User: What is the target, and where does the binder sit?

Advisor: It is an excisionase from Comamonadaceae. The site spans helices and adjoining loops, mixing aromatic, aliphatic and polar side chains.

User: Here is the target: MKHTETSETRADANVPALGPEWIRAEKYFELTGTPVETVRHYKKQGWWLPGKHIATVANRLHVNIKEADAWISKQAKNSQRA

And the starting 85-residue minibinder: QLPSSPEAARELLRNAGRLLNHVRILFKNGKAPGIRELVEEFYERNRRRLQRRYERGEITREQLRELIEALREVVREVDRLEREQ

How do they meet?

Advisor: The binder's first helix lies across target residues including Thr32, Tyr42 and Ile72, while its second covers the stretch from Thr32 to Pro35. All structures and outcomes here are computed, not measured, with each effect resting on a score for the predicted interface. Each variant is compared with the baseline, the best design so far.

User: What do K28H and R49A do together?

Advisor: Binder Lys28, in helix 1, grazes target Ser79, and Arg49, in helix 2, grazes target Glu30. The variant scores far below the baseline and cannot be placed reliably. Losing positive charge may matter, but neither swap can be singled out.

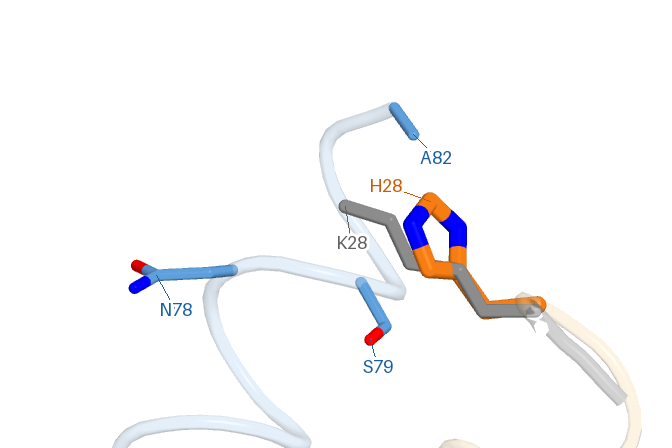
K28H is overlaid on the baseline pose, old side chain gray and new orange, with target Asn78, Ser79 and Ala82 in blue. In every panel, a dashed line is a polar contact in that particular model; some don't hold up in repeat predictions, and the text doesn't count them.

User: And A32S?

Advisor: Ala32 sits in a binder loop without lasting target contact. Predicted binding is greatly reduced, and the pose is uncertain. The contacts do not explain this.

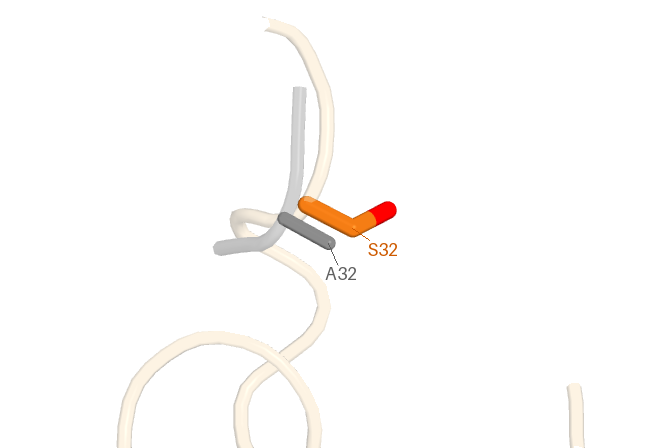
A32S is overlaid on the baseline pose, with no target residue nearby.

User: What about E77Y?

Advisor: Glu77, in the binder's third helix, has no regular partner on the target. The variant ranks lower, with no dependable pose. Trading a charge for a ring might affect the binder itself.

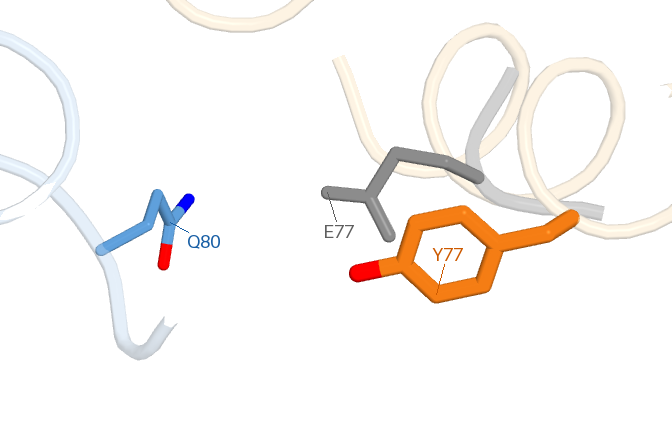
E77Y is shown with target Gln80.

User: And R24L with E77K?

Advisor: Binder Arg24, in helix 1, brushes target Ala76, Ser79 and Gln80, while Glu77 stays clear. The pair is far inferior by the score, and its placement is unresolved. Leucine may suit that mostly polar patch poorly, though either swap could be responsible.

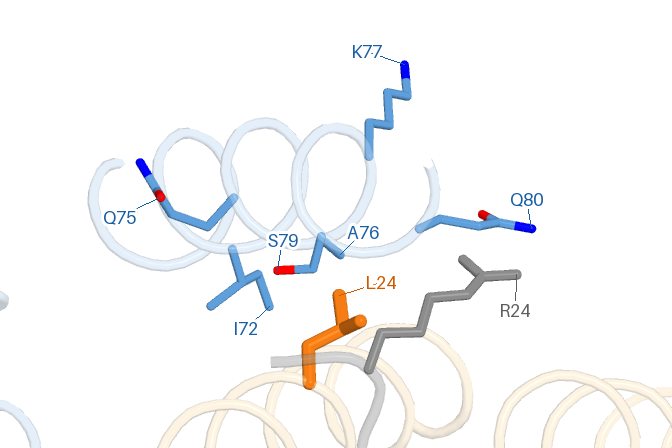
R24L is overlaid on the baseline pose near target Ala76, Ser79 and Gln80.

User: How about K31P with E37R?

Advisor: Binder Lys31, in a loop, rests against target His41, and Glu37, in helix 2, makes no persistent contact. Predicted binding is improved, so both swaps enter the baseline. Neither new residue holds a target contact. Proline may stiffen the loop, or arginine may shift the charge balance usefully, but their effects are not separated.

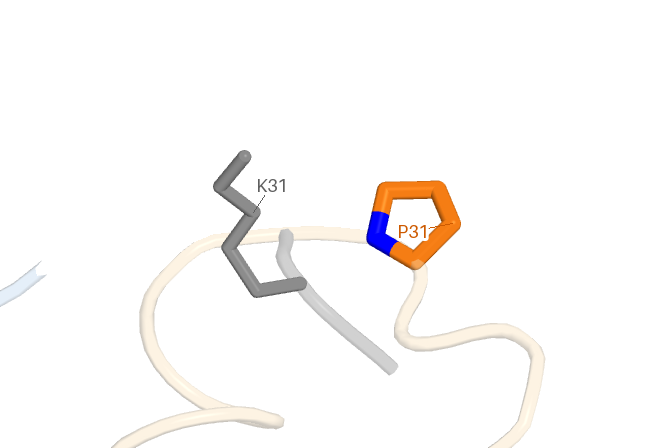
K31P is shown with the old binder overlaid on the new pose and no target residue nearby.

User: What does L19V do?

Advisor: Binder Leu19, in helix 1, lightly meets target Thr32, Gly33 and Thr34. The variant ranks far lower and has no trustworthy pose. Valine is shorter and branches near the backbone, which may cost both reach and helix stability.

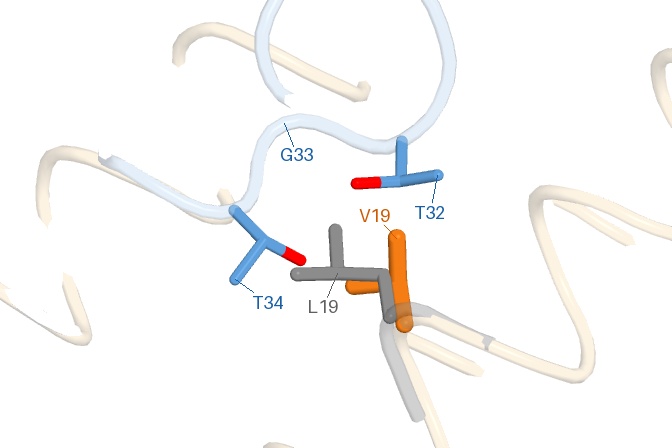
L19V is overlaid on the baseline pose beside target Thr32, Gly33 and Thr34.

User: And R45E?

Advisor: Binder Arg45, in helix 2, hydrogen-bonds to the backbone of target Glu30. The variant heavily underperforms in silico, leaving its placement in doubt. Glutamate cannot donate that bond and may also repel Glu30.

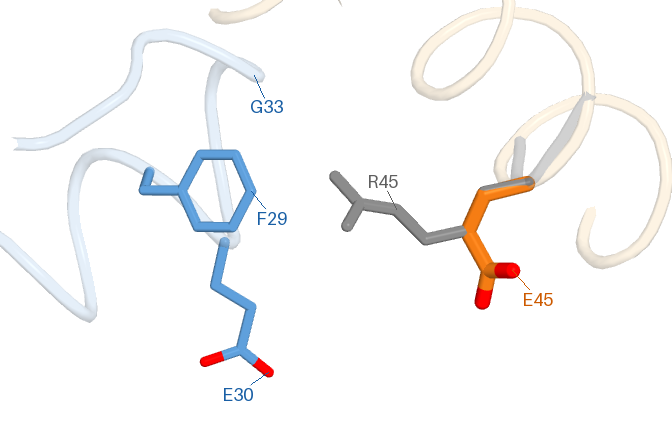
R45E is overlaid on the baseline pose near target Phe29, Glu30 and Gly33.

User: What happens with F42W?

Advisor: Binder Phe42, in helix 2, presses on target Thr32. Tryptophan scores far below it, with no clear docking position. The larger ring system probably fits poorly so near the target's backbone.

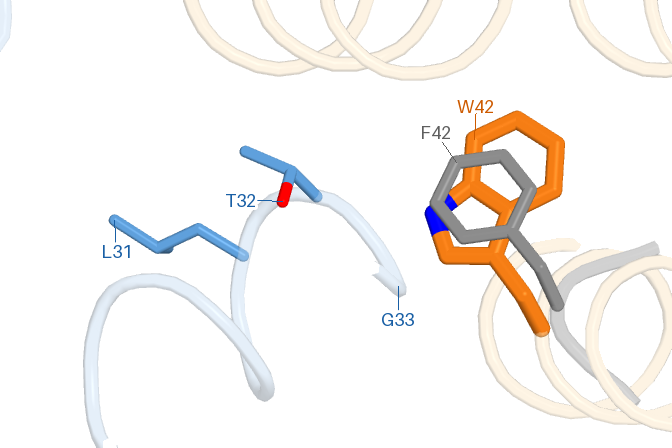
F42W appears with target Leu31, Thr32 and Gly33.

User: And N15F?

Advisor: Binder Asn15, in helix 1, lies against target Leu31 and Thr32. Predicted binding is sharply reduced, and the complex is uncertain. Although Leu31 is hydrophobic, this spot may lack room for a ring.

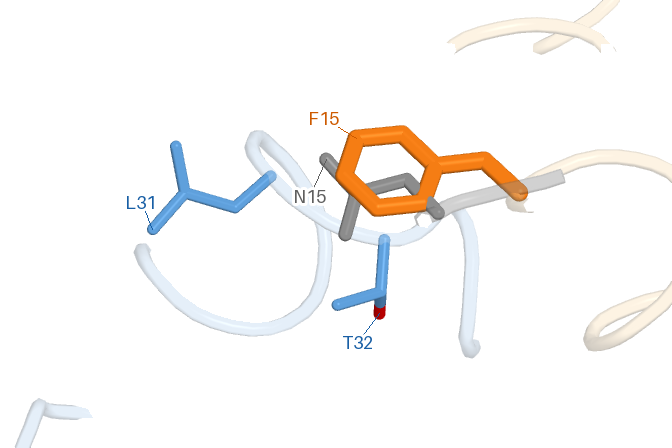
N15F is shown beside target Leu31 and Thr32.

User: How does L26N fare?

Advisor: Binder Leu26, in helix 1, leans on target Thr38. The variant is far inferior by the score and lacks a reliable pose. Asparagine is similar in size but polar, suggesting that the contact depends on a nonpolar surface.

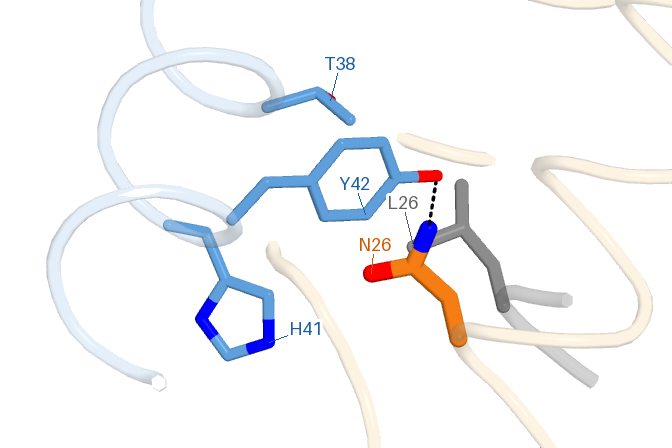
L26N appears with target Thr38, His41 and Tyr42.

User: And L26S?

Advisor: This replaces the same leucine against target Thr38. It also ranks far lower, with its position unsettled. Both polar replacements would give up hydrophobic packing, a plausible shared cause.

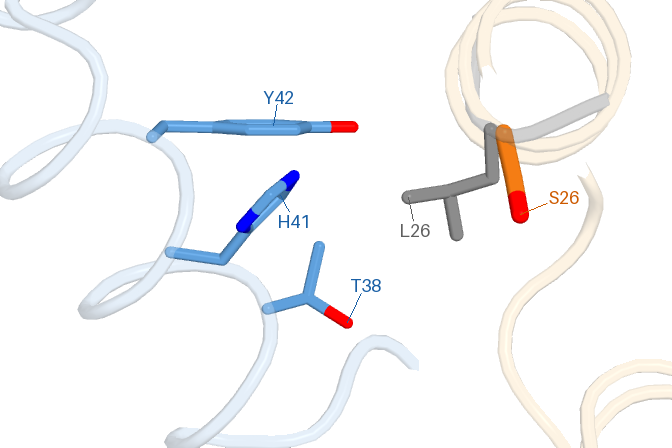
L26S is overlaid on the baseline pose by target Thr38, His41 and Tyr42.

User: What about L19F?

Advisor: Binder Leu19 skims target Thr32 through Thr34. Phenylalanine scores far below the baseline and yields no dependable pose. Since smaller valine also loses, leucine's shape seems to matter beyond its hydrophobicity.

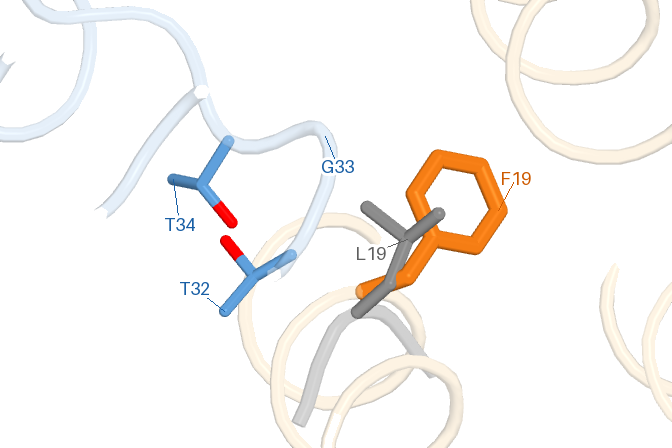
L19F is overlaid on the baseline pose near target Thr32, Gly33 and Thr34.

User: And N29I?

Advisor: Binder Asn29, late in helix 1, sits against target Trp47. Predicted binding is much reduced, and the arrangement is unclear. Isoleucine might seem suited to tryptophan, but asparagine may better tolerate the backbone shape near a helix end.

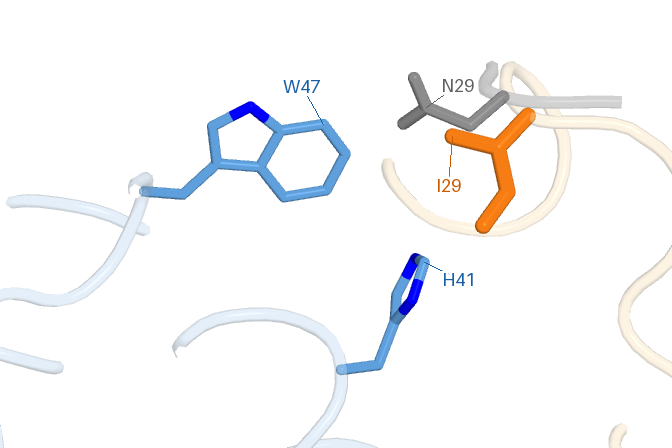
N29I is overlaid on the baseline pose with target His41 and Trp47.

User: What does E11Y do?

Advisor: Binder Glu11, in helix 1, only just reaches target Leu31. The variant underperforms in silico. Tyrosine does settle against Leu31, so the contacts leave the loss unexplained, and added packing alone is evidently not enough.

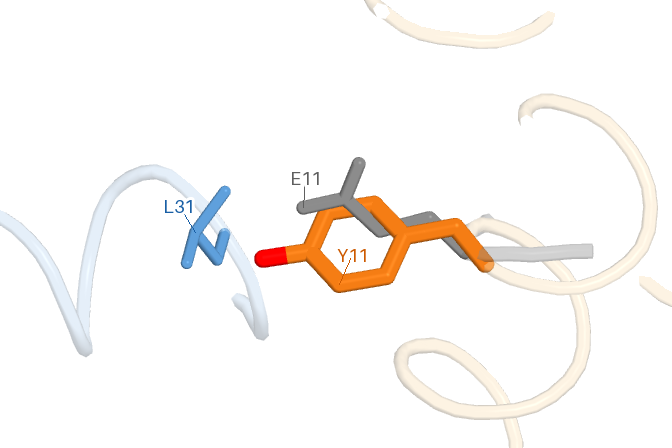
E11Y is shown with target Leu31.

User: How about L38A?

Advisor: Binder Leu38, in helix 2, rests on target Pro35. The variant scores far above the baseline and replaces it. Alanine keeps the Pro35 contact, while binder Asn21 loses its contact with target Ala76. A small, helix-friendly side chain may let helix 2 sit more comfortably over the rigid proline.

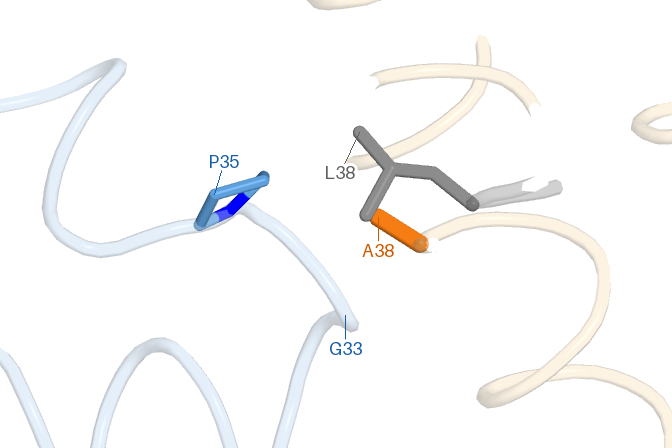
L38A appears beside target Gly33 and Pro35.

User: And I25M with K28R?

Advisor: In binder helix 1, Ile25 nestles among target Tyr42, Trp71, Ile72 and Gln75, while Lys28 brushes target Asn78, Ser79 and Arg81. The pair ranks far lower and cannot be placed with confidence. Flexible methionine may fill that largely hydrophobic patch less well, but arginine could also be responsible.

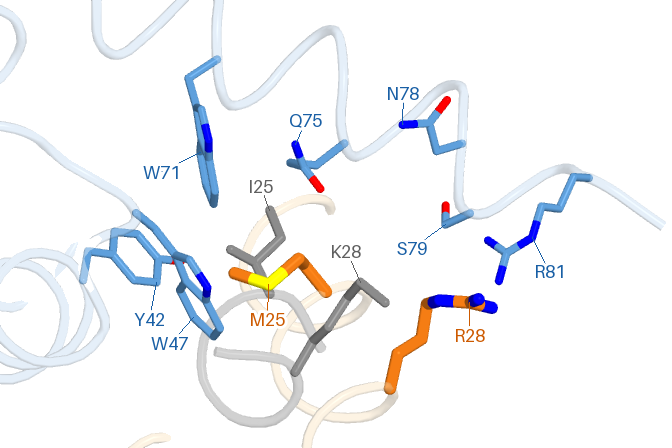
I25M and K28R are shown with target residues including Tyr42, Trp71, Gln75 and Ser79.

User: What happens with N21G?

Advisor: Binder Asn21, in helix 1, lies against target Ile72. The variant is superior by the score and becomes the baseline. Glycine only grazes Ile72, but binder Lys28 gains a hydrogen bond to target Ser79. Glycine usually destabilizes helices, yet removing the side chain may let this one settle into a better position.

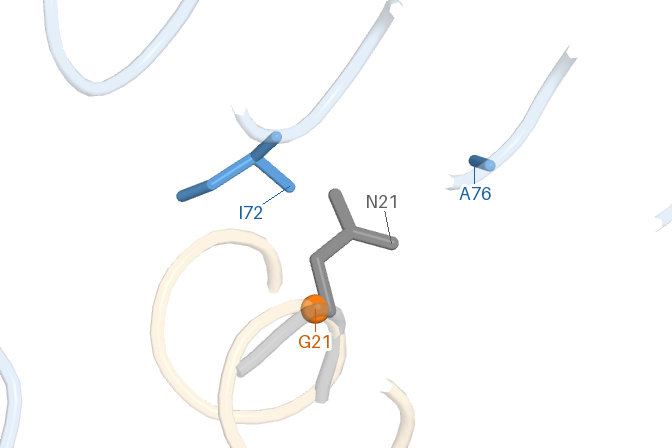
N21G appears with target Ile72 and Ala76.

User: And F42A?

Advisor: Binder Phe42 now covers target Thr32 and Gly33. Predicted binding is greatly reduced. Alanine retains only Gly33. Binder Arg45 loses its hydrogen bond to the target's Glu30 backbone and rests on target Phe29, while binder Arg49 bonds to that backbone instead. With tryptophan also losing, phenylalanine appears to offer a suitable size.

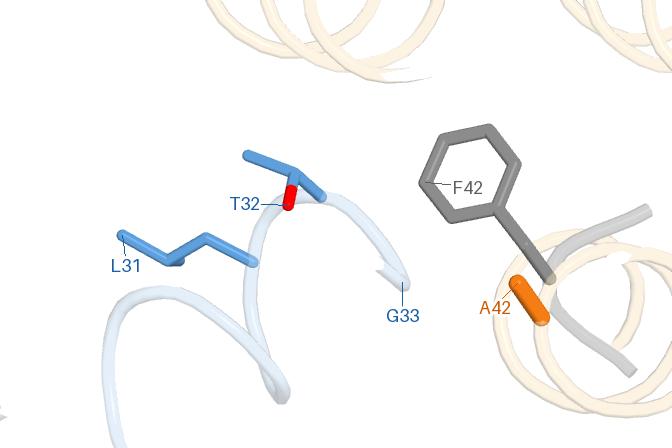
F42A is shown beside target Leu31, Thr32 and Gly33.

User: Which design ranks highest overall?

Advisor: The one carrying N21G, K31P, E37R and L38A, which scores far above the start and has a confidently predicted interface.

Its sequence is: QLPSSPEAARELLRNAGRLLGHVRILFKNGPAPGIRRAVEEFYERNRRRLQRRYERGEITREQLRELIEALREVVREVDRLEREQ

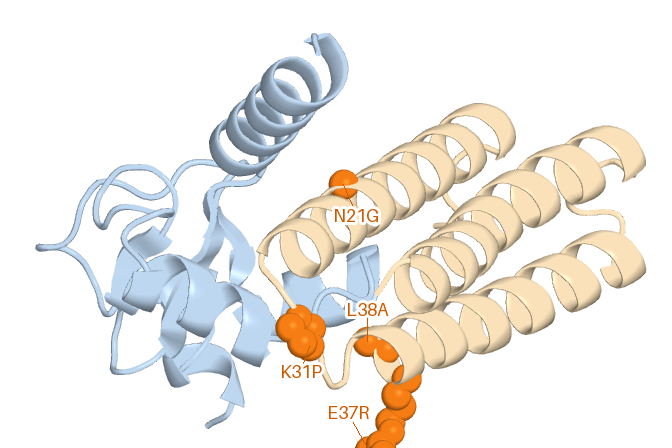
The whole complex shows the target in pale blue and the binder in pale orange, with side chains changed from the start as orange spheres.

User: What does this target want from a binder?

Advisor: The predictions favor a closely fitted pair of helices. In the first, binder Arg18 forms a salt bridge with target Asp69, and binder His22 hydrogen-bonds to target Tyr28 and Tyr42, though neither is tested by a swap. Binder Ile25 supplies a nonpolar surface for target Trp71 and Ile72, and binder Lys28 reaches target Ser79, but these are changed only in pairs.

Single swaps favor keeping binder Leu19 against target Thr32 and Gly33, hydrophobic Leu26 against target Thr38 and Tyr42, and compact asparagines at binder positions 15 and 29. In the second helix, they favor the Phe42 ring over target Thr32 and Gly33, and Arg45 as a donor to the target's Glu30 backbone.

The predictions also favor small residues at binder positions 21 and 38, facing target Ile72 and Pro35, along with Ala32 and the pairing of Pro31 with Arg37. They argue against aromatic rings at binder positions 11, 15 and 19, branching near the backbone at 19 and 29, polar residues at 26, a negative charge at 45, and either enlarging or removing the ring at 42.